Client: Which surface of the target does my nanobody cover? The target is a DUF7822 domain-containing protein from Bacteroidota.

Target: MANRAYLYSANKELTQFRDVSEWANEIPLFYKIILGSETQMSTSKIWNFELPIIITGDSKKGLKKFNDFLEYLETQADIDKEVISGFRQETQDFFEKYPERELDLFFMEAGEVYDLVGDLYPLEEQNEALYDEIISISKDIDEILEKKPENVFDFKDIYWLQEIKNNINTLSVYWTYVTYYSFNKS

Starting binder: DVQLVESGGGLVQAGGSLRLSCAASGFSFRRFRQYWGRQAPGKGREWVSGISAQGGKTAYASSVKGRFTISRDNAKNTLYLQMNNLKPEDTALYYCARLSFLLAGPRPYWGQGTQVTVSS

Here is the predicted structure of the unmutated complex.
């Protein structure tokens, strides 16, 4: 059995939730990018746990930031433009086909992933660590998009950019309207 | 190479104090939250304290709150643990750690530790 991160969209009141993605045993990079706008922490809707183990971000701004970053990467000489364009197209196709799933916020339930090392790190401390990483990635992307360096991989020594250089599928997306743990199926 | 090297452990009488240091190298220390953990003889690892990347937010296990203070100096790539009013149950191997989600899954990395022994 996999320990999953779940991504939902939600209204601002956190009373409506729609499945949009899941990922086994880790937090994929595209979650961290799309959660990087107006990022907040919140409490779980799945776990009976009082401390914040949820991360939210503005869905429209997050999707725009992701699209703009991928469009920029398509300009880079060392990037397979067809693969990157494919990730953009998959994202666009999902929300065109299921427009009701683009609510106000993205809402990530990562408690199962945190639990993989929950005996060493409290779940809420892991949530804060992930929040810090999301904010850092968001700031890096903002600077990249402002300056538009000719070679992004030489711009700064940014570890997550080197992961993309080493394996472009670090940016792989997966969108689904059905997750292993679904909220309001109606 | 990511390295975390602890120092400052030793033998101390109950009620005494020690200050532990953790020297970090091989990664951008200031980008990561840092943690102290400990492992008593014959027991599993126990989380002790955490500090945000810029030092503005700290957290403590209930067993050490009020007695231990975590701090960091990002200019020196060094993490600290000030331990006051030490008790025999604080006897353990103390290690510093980081947690990152930038690679596959939550990825813990910790140092080899420094021994603290509190005599009664």
């Amino acid at each position: 059995m996999a320990n999953r991160a779940y991504l939902y969209s939600a209204n601002k009141e956190l009373t409506q939730f729609r499945d949009v993605s899941e990922w086994a045993n880790e937090i994929p990079l595209f979650y961290k990018i799309i959660l990087g706008s107006e990022t907040q922490m919140s409490t779980s809707k799945i776990w009976n746990f009082e401390l914040p183990i949820i991360i939210t971000g503005d869905s429209k701004k997050g999707l725009k930031k992701f699209n703009d970053f991928l469009e920029y990467l398509e300009t880079q000489a060392d990037i397979d433009k067809e693969v990157i364009s494919g990730f953009r197209q998959e994202t666009q196709d999902f929300f065109e086909k299921y427009p009701e799933r683009e609510l106000d916020l993205f809402f990530m339930e990562a408690g199962e992933v945190y639990d993989l090392v929950g005996d060493l790190y409290p779940l809420e401390e892991q949530n804060e660590a992930l929040y810090d990483e999301i904010i850092s990635i968001s700031k890096d992307i903002d600077e990249i998009l402002e300056k538009k360096p000719e070679n992004v991989f030489d711009f700064k020594d940014i570890y997550w950019l080197q992961e993309i250089k080493n394996n472009i599928n670090t940016l792989s997306v997966y969108w689904t309207y059905v997750t292993y743990y679904s909220f309001n199926k109606s | 190479d990511v390295q975390l090297v602890e120092s400052g452990g030793g033998l101390v009488q109950a009620g005494g104090s020690l200050r532990l240091s953790c020297a970090a190298s091989g990664f951008s220390f200031r980008r990561f939250r840092q943690y102290w953990g400990r492992q008593a003889p014959g027991k599993g690892r126990e989380w002790v304290s955490g500090i945000s990347a810029q030092g503005g937010k700290t957290a403590y296990a209930s067993s050490v709150k009020g007695r231990f203070t975590i701090s960091r100096d990002n200019a020196k790539n060094t993490l600290y643990l000030q331990m006051n009013n030490l008790k025999p149950e604080d006897t353990a191997l103390y290690y510093c750690a980081r947690l990152s989600f930038l690679l596959a899954g939550p990825r813990p990395y910790w140092g080899q530790g420094t021994q603290v022994t509190v005599s009664s």

Consultant: It covers a mostly helical, acidic face. Structures and outcomes alike are computed here, not measured. With each chain numbered sequentially, binder Arg33 in CDR1 forms salt bridges with target Glu125, Glu128 and Asp132. The binder's CDR3 covers a more hydrophobic patch that includes target Tyr114, Val117, Tyr121 and Leu130.

Client: What is the verdict on histidine in place of the binder's Arg31, tryptophan in place of Phe101 and histidine in place of Ala104?

Consultant: Predicted to be highly detrimental, with no reliable placement on the target. In the starting binder, Arg31 pairs with target Asp140 and hydrogen-bonds to Ser136, while Phe101 in CDR3 nestles against target Tyr114 and Leu130. Histidine is shorter than arginine and mostly neutral, and tryptophan may be too bulky, but their effects cannot be separated.

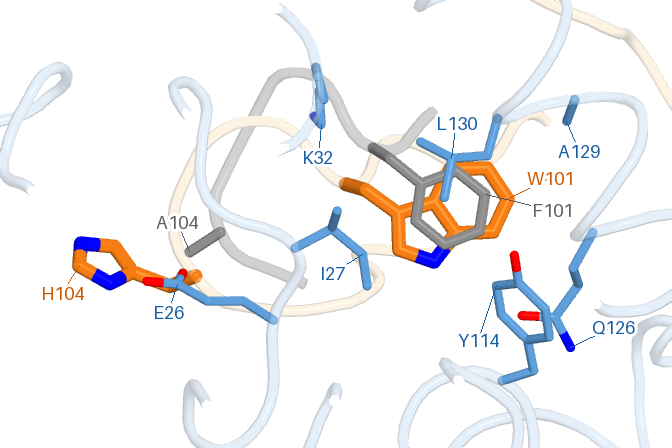
Tryptophan at binder position 101 and histidine at 104 near target Glu26, Tyr114 and Leu130, with old side chains gray, new ones orange and target residues blue. In every panel, a dashed line is a polar contact in that particular model; a bond that most other predictions lack is treated as absent in the text.

Client: Could valine in place of Gln54, arginine in place of Lys57 and proline in place of Ala104 boost binding?

Consultant: Yes, a boost is predicted, and this candidate becomes the parent sequence, the basis for further substitutions. In CDR2, Arg57 keeps lysine's salt bridge to target Glu128 and adds contacts with Asp132 and Tyr131, plausibly through its broader charged group. Binder Ala53 also gains a backbone hydrogen bond to Asp132. Val54 and Pro104 make little or no contact.

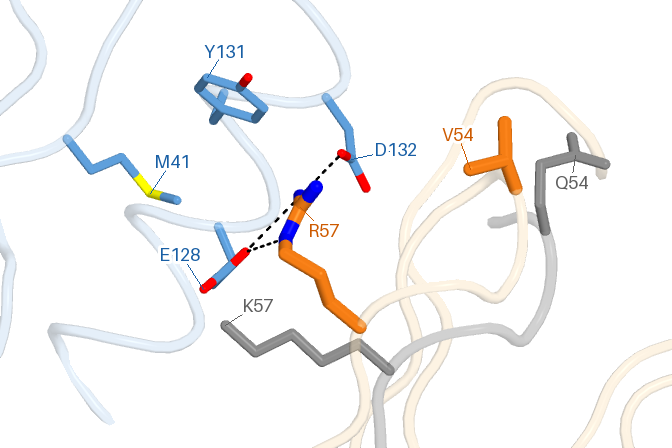
Arginine at binder position 57 and valine at 54, with target Glu128, Tyr131 and Asp132.

Client: Should I expect tyrosine in place of Arg31 and leucine in place of Arg33 to boost binding?

Consultant: No, expect a steep decline, with no dependable modelled complex. The parent's arginines pair with target Asp140, Glu125 and Glu128, so removing both charges probably undermines CDR1's hold on this acidic surface.

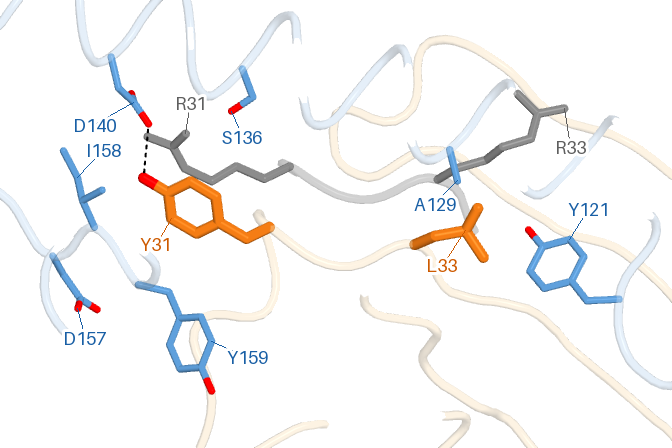
Tyrosine at binder position 31 and leucine at 33, with target Ala129, Ser136 and Asp140.

Client: Summarise the consequence of methionine in place of Gln34, glycine in place of Ala53 and valine in place of Pro108.

Consultant: Reduced predicted binding. Gly53 nearly loses touch with target Asp132. Val108 retains proline's contacts with target Val117 and Tyr121, but binder Arg98 and Leu99 lose theirs with Tyr121. Position 34 makes no lasting contact either way.

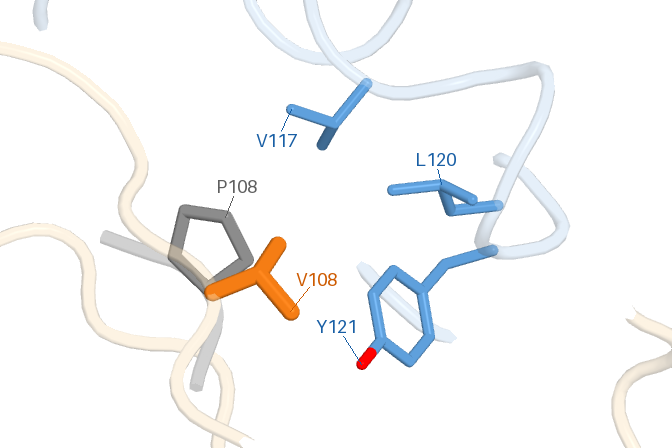
Valine at binder position 108, with target Val117, Leu120 and Tyr121.

Client: How would aspartate in place of Gly55 and glycine in place of Leu103 change engagement?

Consultant: They strengthen predicted engagement, and both join the parent sequence. Gly103 gives up leucine's packing against target Glu26 and Thr170, and Asp55 has no regular partner, so any benefit may be indirect. Binder Ser52 now hydrogen-bonds to target Asp132 and Val54 rests against Asp132 and Ile135, although Arg57 lets go of Tyr131 and Asp132.

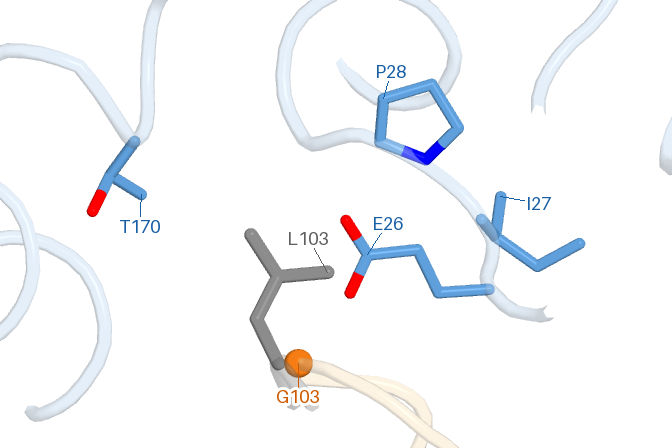
Glycine at binder position 103, with target Glu26 and Thr170.

Client: I wonder how glycine in place of Ala53 and valine in place of Pro106 affect recognition.

Consultant: Recognition is predicted to suffer. Gly53 keeps the backbone bond to target Asp132 but lacks alanine's methyl packing. Val106 in CDR3 touches target Val113 and Val117 without proline's contact with Leu116, and binder Arg98 loses its backbone bond to target Tyr121. Either substitution could be responsible.

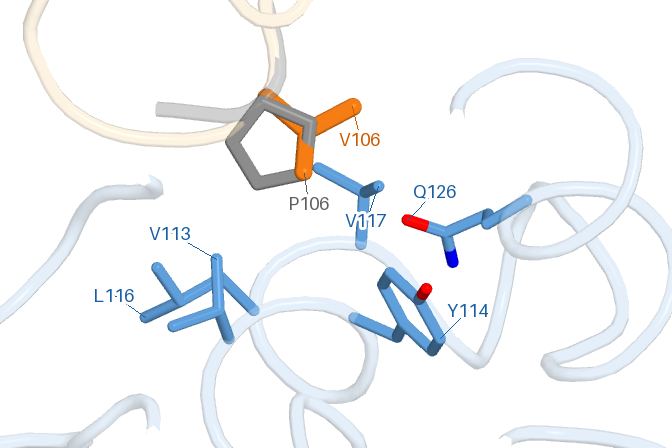
Valine at binder position 106, with target Val113, Leu116 and Val117.

Client: Verdict on glycine in place of both Ser52 and Ala53, with valine in place of Pro108?

Consultant: Detrimental, in the prediction. The glycines remove a hydroxyl bond and methyl packing at target Asp132, and binder Asp55 now lies near that like charge. Val108 keeps contact with target Tyr121 but not Val117.

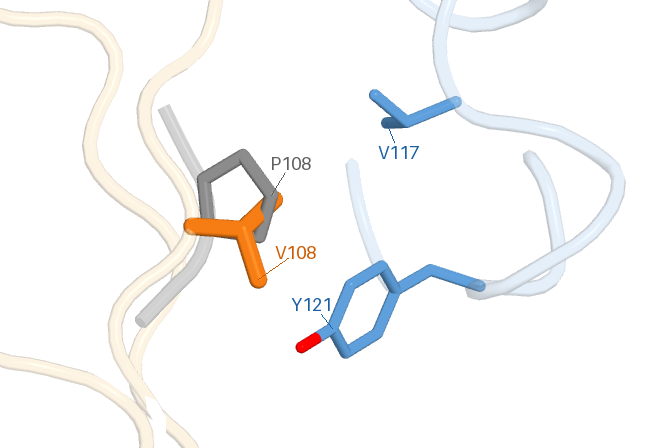
Valine at binder position 108, with target Val117 and Tyr121.

Client: Could asparagine in place of Arg98, alanine in place of Pro104 and tyrosine in place of Arg107 boost binding?

Consultant: No, predicted binding falls, and the contacts do not explain why. Asn98 keeps the backbone bond to target Tyr121, Ala104 adds one to target Glu26, and position 107 remains without a steady partner. Losing two CDR3 arginines might lessen general attraction to an acidic target.

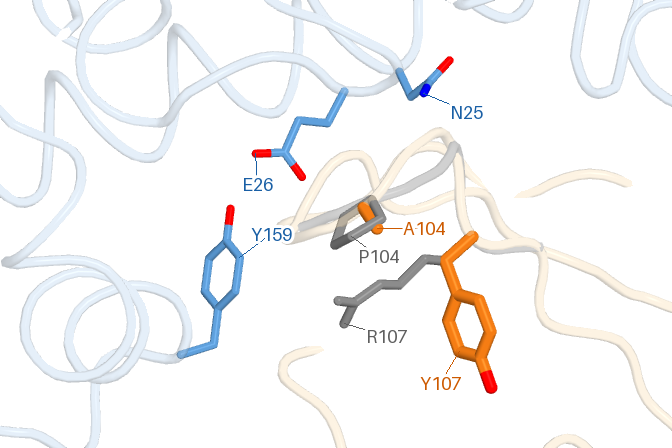
Alanine at binder position 104 and tyrosine at 107, with target Asn25, Glu26 and Tyr159.

Client: Should I expect a boost from valine in place of Phe32, serine in place of Phe101 and tyrosine in place of Gly103?

Consultant: No, expect a large decline, with no trustworthy binding arrangement. The parent's Phe101 fits among target Ile27, Tyr114, Ala129 and Leu130, a space that small, polar serine would fill poorly. That is the likeliest cause, since Phe32 and Gly103 only graze the target, though their replacements may contribute.

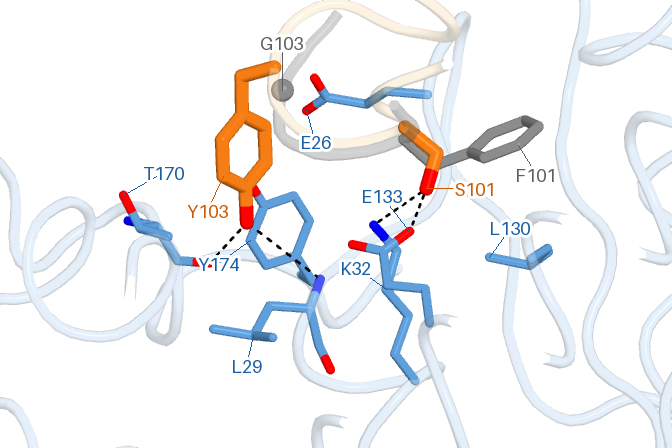
Serine at binder position 101 and tyrosine at 103, with target Glu26, Leu130 and Glu133.

Client: Summarise the consequence of glycine in place of just Ser52 and Ala53.

Consultant: Reduced binding is predicted, even with Pro108 retained. Both side-chain contacts with target Asp132 fade again, and binder Asp55 approaches it. Adjacent glycines may also make CDR2 too flexible.

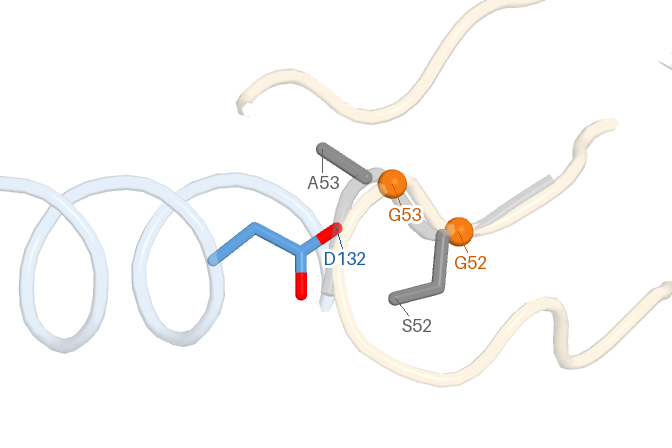
Glycines at binder positions 52 and 53, with target Asp132.

Client: How would lysine in place of Tyr35, tyrosine in place of Leu102 and asparagine in place of Pro104 change engagement?

Consultant: They weaken modelled engagement. Lys35 in CDR1 still lies against target Tyr121 and Glu125 but lacks tyrosine's hydrogen bond to the Glu125 backbone. Tyr102 meets target Tyr159, as leucine does. Beside Asn104, binder Gly105 loses its backbone bond to target Asn25. Either lost bond could matter.

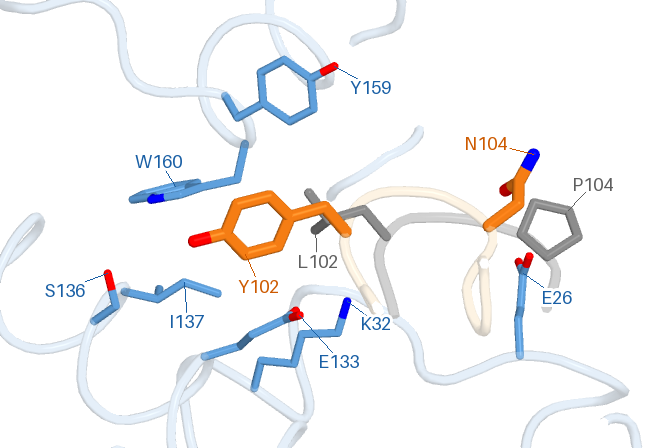
Tyrosine at binder position 102 and asparagine at 104, with target Glu26 and Tyr159.

Client: What happens to recognition with methionine in place of Gln34 and valine in place of both Pro106 and Pro108?

Consultant: Predicted recognition improves, and this becomes the parent sequence. The valines cover target Val113, Val117 and Tyr121, though with fewer contacts than the prolines, and Met34 has no steady partner. The gain may come from a shifted fit, as binder Tyr35 reaches target Ala129 and framework Trp47 reaches Tyr121. Binder Arg98 loses its bond to Tyr121 here too, so that bond seems dispensable. The earlier candidates carrying these substitutions all contain Gly53, which points to that glycine as a liability.

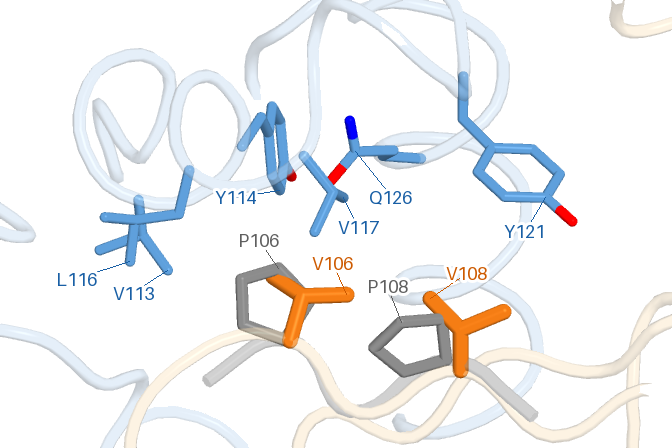
Valines at binder positions 106 and 108, with target Val113, Val117 and Tyr121.

Client: Verdict on lysine in place of Arg57, glutamate in place of Leu102 and methionine in place of Val108?

Consultant: Strongly detrimental, by prediction. Lys57 loses arginine's salt bridge to target Glu128, and Glu102 brings a negative charge beside target Glu163, where leucine simply packs. These changes probably outweigh Met108's wider contact with target Val117, Leu120 and Tyr121.

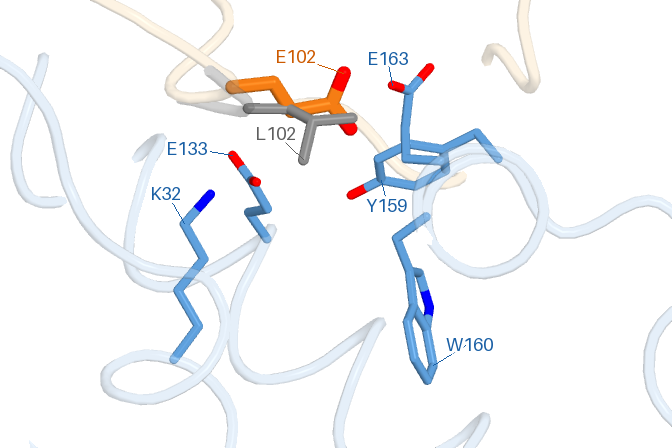
Glutamate at binder position 102, with target Tyr159 and Glu163.

Client: Could glutamate in place of Arg33, phenylalanine in place of Ala97 and asparagine in place of Gly103 boost binding?

Consultant: No, predicted binding drops sharply, and no convincing complex emerges. Glu33 would likely repel target Glu125 and Glu128, arginine's partners. Ala97 and Gly103 only brush target Tyr121 and Glu26 respectively, and larger residues might add crowding.

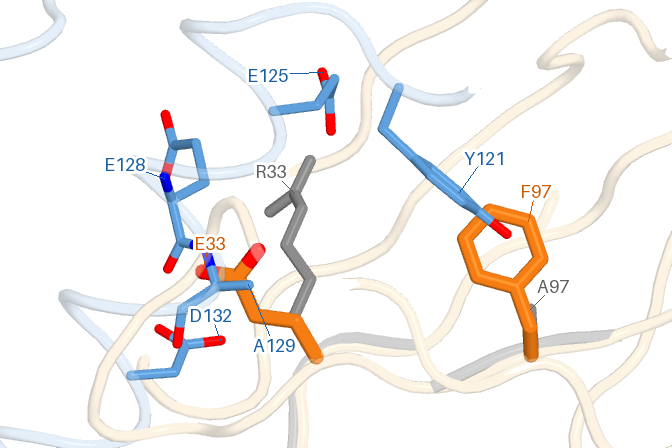
Glutamate at binder position 33 and phenylalanine at 97, overlaid on the parent's pose, with target Tyr121, Glu125 and Glu128.

Client: Should I expect methionine in place of Arg33 and alanine in place of Gly105 to boost binding?

Consultant: No, expect a severe decline. Met33 preserves packing against target Glu128 and Ala129 but forms no salt bridges, suggesting that charge matters more than shape here. Ala105 also loses glycine's backbone bond to target Asn25, so the blame may be shared.

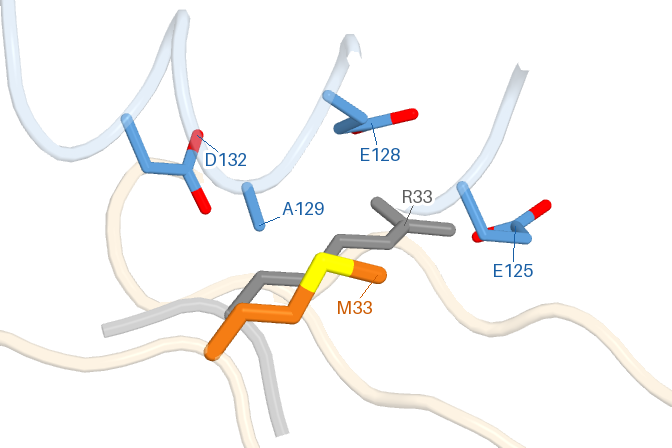
Methionine at binder position 33, with target Glu125, Glu128 and Ala129.

Client: Which candidate is best overall?

Consultant: The one combining Met34, Val54, Asp55, Arg57, Gly103, Pro104, Val106 and Val108. It is predicted to bind far better than the start, with a confidently modelled interface.

Final binder: DVQLVESGGGLVQAGGSLRLSCAASGFSFRRFRMYWGRQAPGKGREWVSGISAVDGRTAYASSVKGRFTISRDNAKNTLYLQMNNLKPEDTALYYCARLSFLGPGVRVYWGQGTQVTVSS

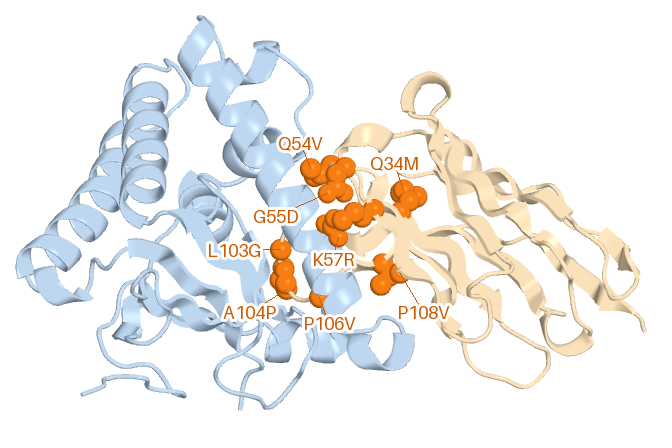
The final complex, with the target pale blue, the binder pale orange and side chains that differ from the start as orange spheres.

Client: What does this target want from a binder?

Consultant: The predictions favor arginines at binder positions 31, 33 and 57, facing target Asp140, Glu125 and Glu128. Around target Asp132, they favor the binder's Ser52 hydroxyl and the small nonpolar side chains of Ala53 and Val54. Hydrophobic contact comes from binder Phe101 near target Tyr114 and Leu130, binder Leu102 on target Tyr159, and binder Tyr35, Trp47, Val106 and Val108 over the patch around target Val117 and Tyr121. Binder Gly105 supplies a backbone bond to target Asn25.

Because the substitutions come in groups, individual roles remain inferences. Still, the predictions argue against removing those arginines, placing acids beside the target's acids, putting glycines at 52 and 53, or changing the size of Phe101.